The target, a bacterial carrier domain-containing protein: MSGSQNEKLKYELKKLIIETCRKTVTPESVSDDEPILGSDSVLGLDSLDVLELSVVFKSRYGVRIADSKEALRVMKSINTLADIIQPE

The starting design, an 89-residue minibinder: VSLRKLKRYVRRYLRDRRENGSSKALDKLRRNNRRYARRQARRAGASSRAAFRRVYRRALRSALALQFKMVDAGDTEDEDEEEEEDEDD

The site was a mostly helical face of the target, where nonpolar L48, V50, L51 and V55 lay among acidic D46, D49 and E52, beside a loop running from R64 to D67. The binder met it with three helices. All structures and binding outcomes here were computed, not measured.

The first variant changed N to L at position 33, F to Y at 68 and D to E at 72, and predicted affinity decreased. In helix 3 of the parent sequence, F68 had lain against target V50, L51 and I65 through S68, while D72 hydrogen-bonded to target K58 through the backbone. N33 had only grazed target L48. The variant could not be placed reliably, leaving the cause unclear.

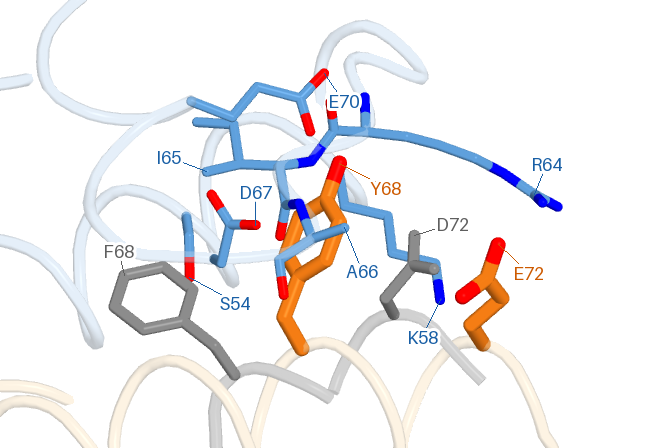
F to Y at 68 and D to E at 72, overlaid on the parent pose, with old side chains gray, new ones orange and target residues, including K58, R64 and A66, blue. The close-ups each come from a single predicted structure, whose polar contacts are dashed; only those that persist from model to model count as bonds in the text.

The effect of R to V at position 17 and K to G at 69 on predicted binding was negative. R17, in helix 1, had formed a salt bridge with target E52 and leaned on V55, whereas K69 scarcely reached the target. No dependable pose emerged. Valine cannot pair with a carboxylate and glycine tends to destabilize helices, so either could have contributed.

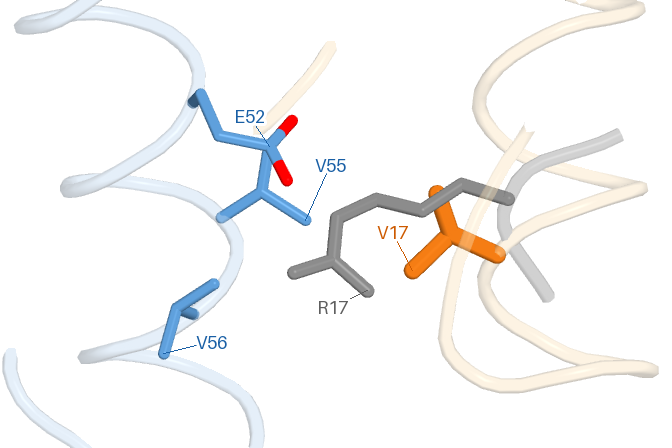
R to V at 17, overlaid on the parent pose near target E52, V55 and V56.

Changing D to E at position 16, A to G at 25 and F to Y at 68 was a predicted gain for binding, and this variant became the parent sequence. Positions 16 and 25 made no consistent contact before or after. Y68 kept most of the ring's contacts, trading target V50 for A71, and binder Q67 now touched target L51. Tyrosine may suit this partly polar loop, though it had also been in the unsuccessful first variant.

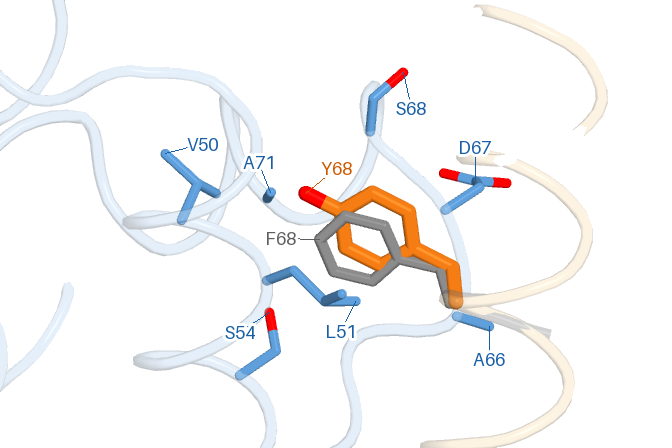
F to Y at 68, with target V50, L51, A66, D67, S68 and A71.

Q to F at position 67 with V to I at 71 was worth a look, because it greatly improved predicted binding. Both mutations were carried forward. F67 reached target L48 as well as L51, while I71 retained valine's contacts with target L51, V55 and K58. Burying more nonpolar surface around L51 probably outweighed the contacts that binder Y68 and D72 gave up.

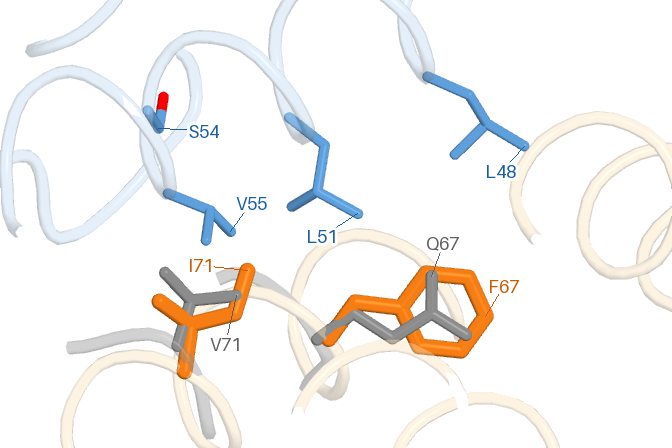
Q to F at 67 and V to I at 71, with target L48, L51 and V55.

R to Q at positions 17 and 30, with I to V at 71, yielded a binder expected to grip far less firmly than the parent sequence. Its pose was uncertain. R17 had paired with target E52, and R30, in helix 2, with target D46 and D49. Neutral glutamines cannot form these salt bridges, a plausible cost on an acidic surface, although position 71 also shrank.

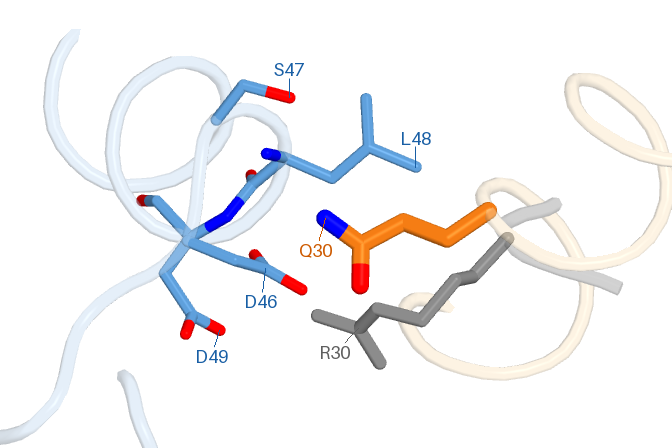
R to Q at 30, overlaid on the parent pose near target D46, L48 and D49.

With Y to F at position 13 and L to Y at 60 installed, the model gave a superior binder, which became the parent sequence. F13 still rested on target E52 but lost its hydrogen bond there. Binder S23 gained hydrogen bonds to E52 and the target T20 backbone, perhaps using the freed room. Y60 reached target S47 with a hydrogen bond that leucine could not make, and binder L29 met target L48 as F67 left it.

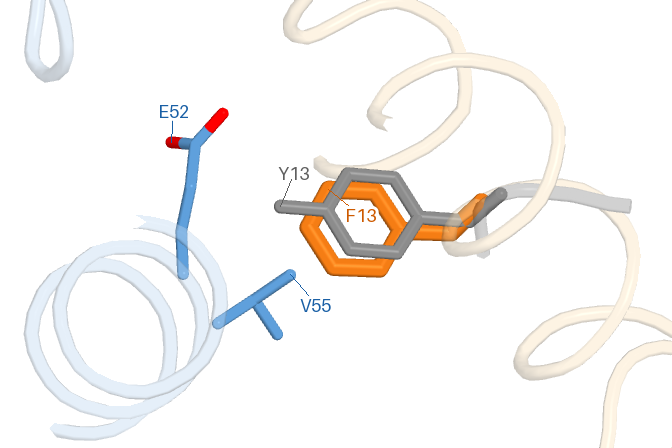
Y to F at 13, beside target E52 and V55.

After R to P at position 49, D to E at 72 and E to D at 79, predicted affinity stayed about the same, and the parent sequence was kept. Binder positions 49 and 79 had no stable contact with the target. By now D72 formed a salt bridge with target R64. E72 preserved it while losing the backbone bond to target K58, suggesting that either acid could serve.

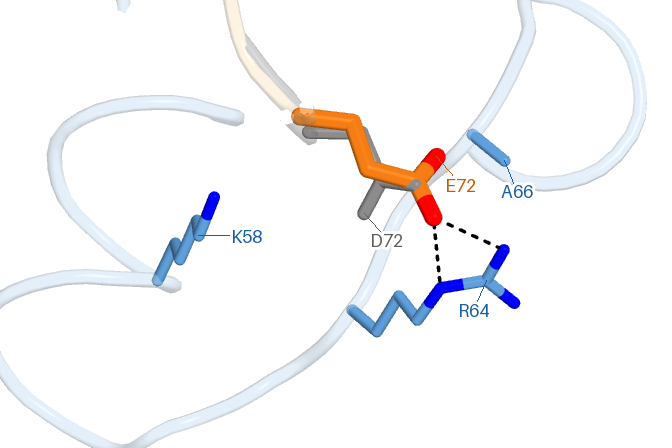
D to E at 72, with target K58, R64 and A66.

The effect of L to A at position 26 and Y to N at 68 on modelled binding was strongly negative. L26, in helix 2, had covered target L48 and E52, and Y68 had spanned target L51 and the loop. No reliable complex was found. Both replacements were much smaller and probably left gaps in the interface.

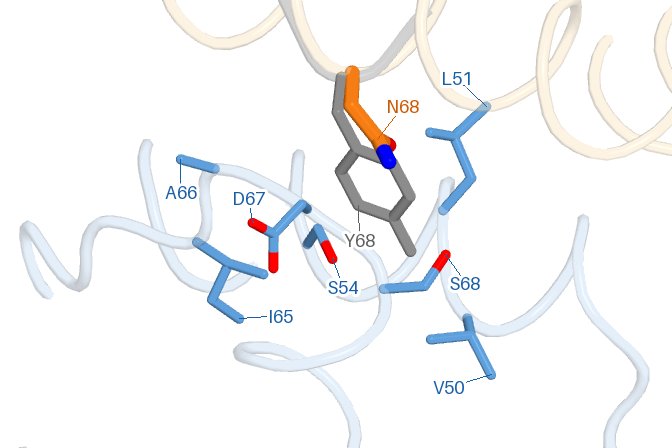
Y to N at 68, overlaid on the parent pose near target L51 and I65 through S68.

A to P at position 46 with Y to F at 68 was a large predicted loss for binding. F68 still packed broadly, adding target V50, S54 and A71 while leaving S68, and binder S23 lost its bond to target T20. These shifts hardly explained so large a drop. The missing hydroxyl might have mattered, or proline might have distorted the binder's loop away from the interface.

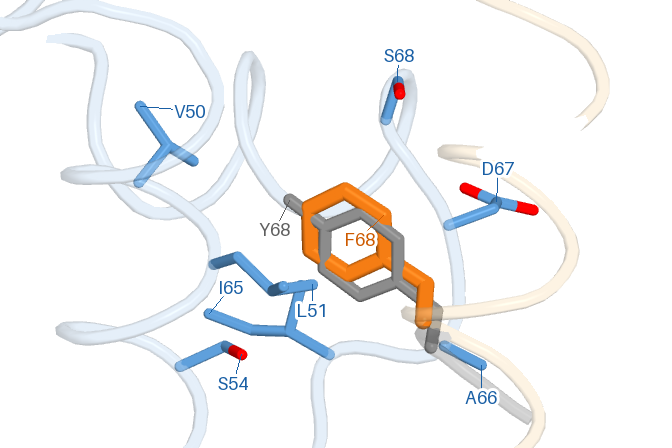
Y to F at 68, with target V50, L51, S54 and I65 through S68.

L to F at position 26 with I to V at 71 was worth examining, because it sharply impaired predicted binding. F26 added target L51 to leucine's contacts, but the shorter V71 no longer reached L51. Binder R17 also left target V55, and S23 left target T20. The ring may have crowded the interface while valine underfilled it.

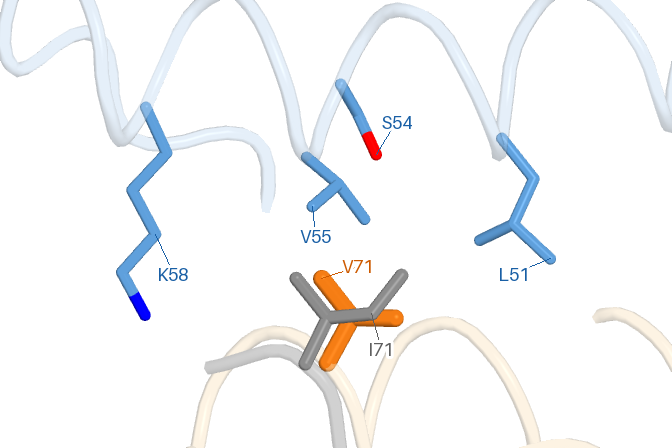
I to V at 71, with target L51, V55 and K58.

L to Y at position 26 with I to M at 71 yielded a binder predicted to hold the target much less firmly. The parent's compact side chains had fitted against target L48 and E52 from position 26, and L51 and V55 from 71. A bulky ring and a flexible methionine may have fitted poorly, but the pose was too uncertain to tell.

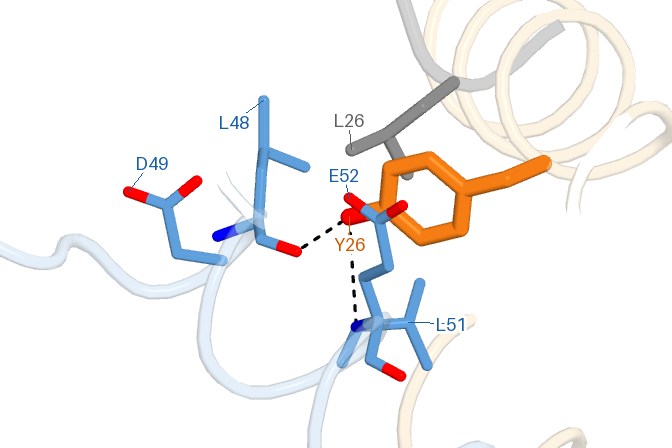
L to Y at 26, overlaid on the parent pose near target L48, L51 and E52.

With R to H at position 17, L to I at 64 and F to H at 67 installed, the design was a far inferior binder in the model. H17 offered target E52 a hydrogen bond in place of a salt bridge and missed V55. H67 still met target L51, but with a more polar ring, probably a poorer match. I64 settled on target L48, and the hydrogen bonds to target T20 and S47 disappeared.

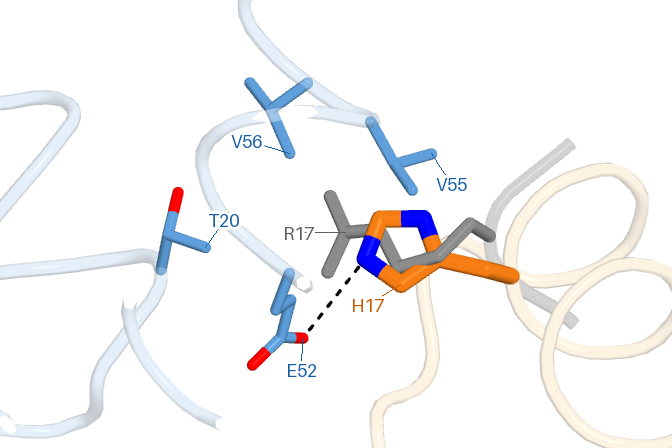
R to H at 17, with target T20, E52, V55 and V56.

After F to Y at position 13, S to N at 22 and R to S at 34, predicted affinity fell. Y13 regained its hydrogen bond to target E52, while binder S23 lost its bonds to E52 and T20, and Y60 its bond to target S47. This fitted the idea that the hydroxyl competes with S23, although positions 22 and 34 also lost faint contacts with target E52 and D46.

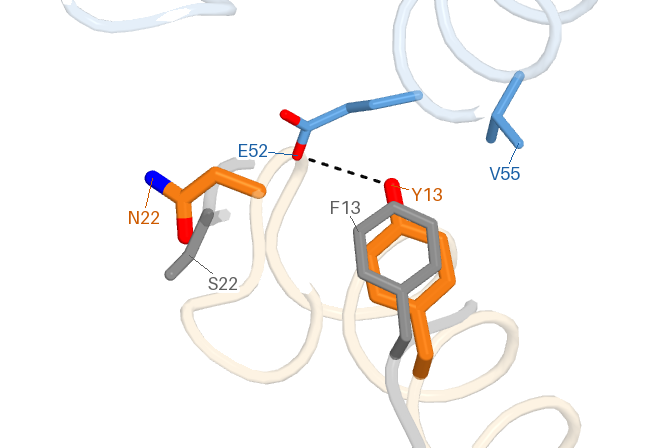
F to Y at 13 and S to N at 22, near target E52 and V55.

The effect of F to A at position 13, L to I at 64 and I to L at 71 on predicted binding was heavily negative. A13 no longer reached target E52, and L71 kept target L51 but lost V55 and K58. Binder L14 and R17 also came off V55. Uncovering that valine probably cost more than I64 gained against target S47 and L48.

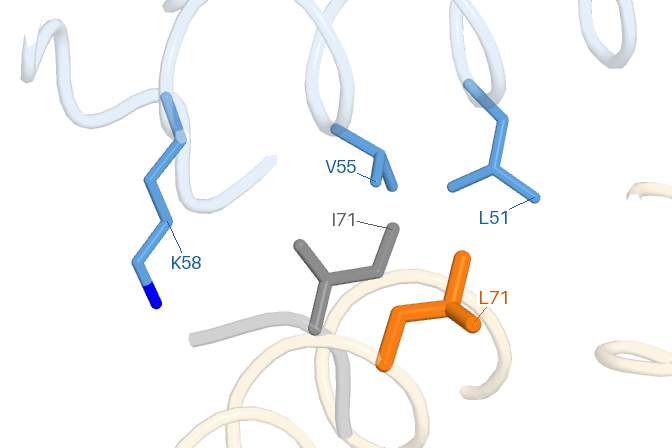
I to L at 71, with target L51, V55 and K58.

Changing F to M at position 13, L to K at 14 and Y to R at 68 was a major loss for computed binding, with no trustworthy pose. F13 had rested on target E52, L14 on V55, and Y68 on L51 and the loop. The mutations removed two rings and put charges where nonpolar surfaces had met, which probably made burial costly.

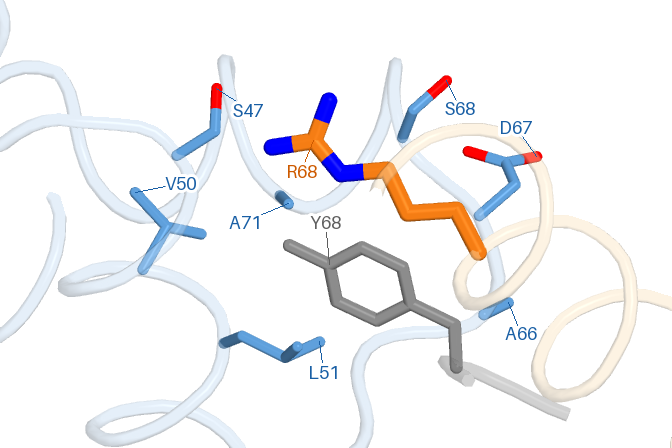
Y to R at 68, overlaid on the parent pose near target V50, L51, A66 and D67.

L to A at position 64 with D to N at 72 was worth a look, because it greatly weakened predicted binding. N72 hydrogen-bonded to the target A66 backbone but lost the R64 salt bridge and the K58 bond. A64 touched target L51, which leucine had only brushed, and the bonds to target T20 and S47 vanished. Since glutamate had been tolerated at 72, the lost charge was a plausible cause, though it was not tested alone.

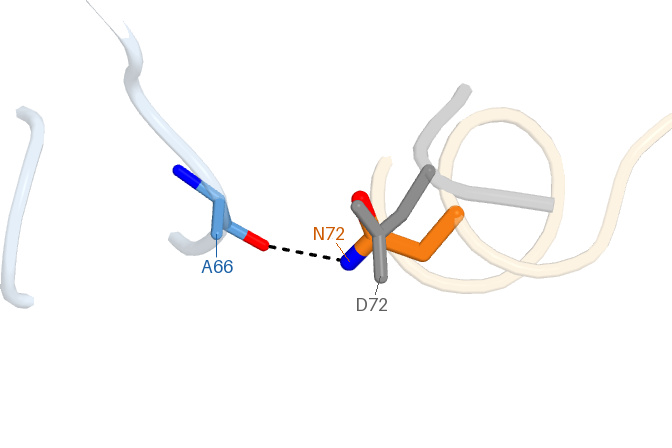
D to N at 72 beside target A66, with the old binder overlaid on the new pose.

The best design was the sixth variant, predicted to bind far better than the start, with a confidently modelled interface. It carried F13, E16, G25, Y60, F67, Y68 and I71.

Its sequence: VSLRKLKRYVRRFLRERRENGSSKGLDKLRRNNRRYARRQARRAGASSRAAFRRVYRRAYRSALALFYKMIDAGDTEDEDEEEEEDEDD

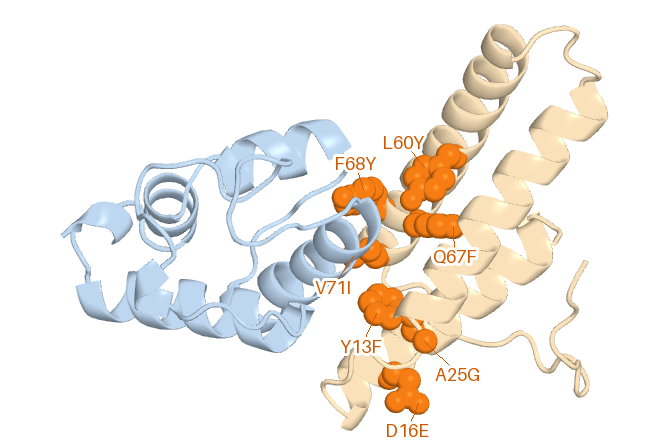
The final complex, with the target pale blue, the binder pale orange and side chains that differ from the start as orange spheres.

The predictions favored close nonpolar cover of target L48, L51 and V55, supplied by leucines at binder positions 14, 26 and 29, phenylalanine at 67 and isoleucine at 71, with tyrosine at 68 along the target loop. Around that core they favored complementary charges: arginine at 17 for target E52, arginine at 30 for target D46 and D49, and an acid at 72 for target R64. Phenylalanine at 13, serine at 23 and tyrosine at 60 accompanied the best set of peripheral hydrogen bonds.

Because mutations always came in groups, each preference remained an inference. Taken together, the predictions argued against neutralizing the salt bridges, putting charged or polar replacements in the core, shrinking or enlarging L26, and exchanging I71 even for a similar nonpolar residue.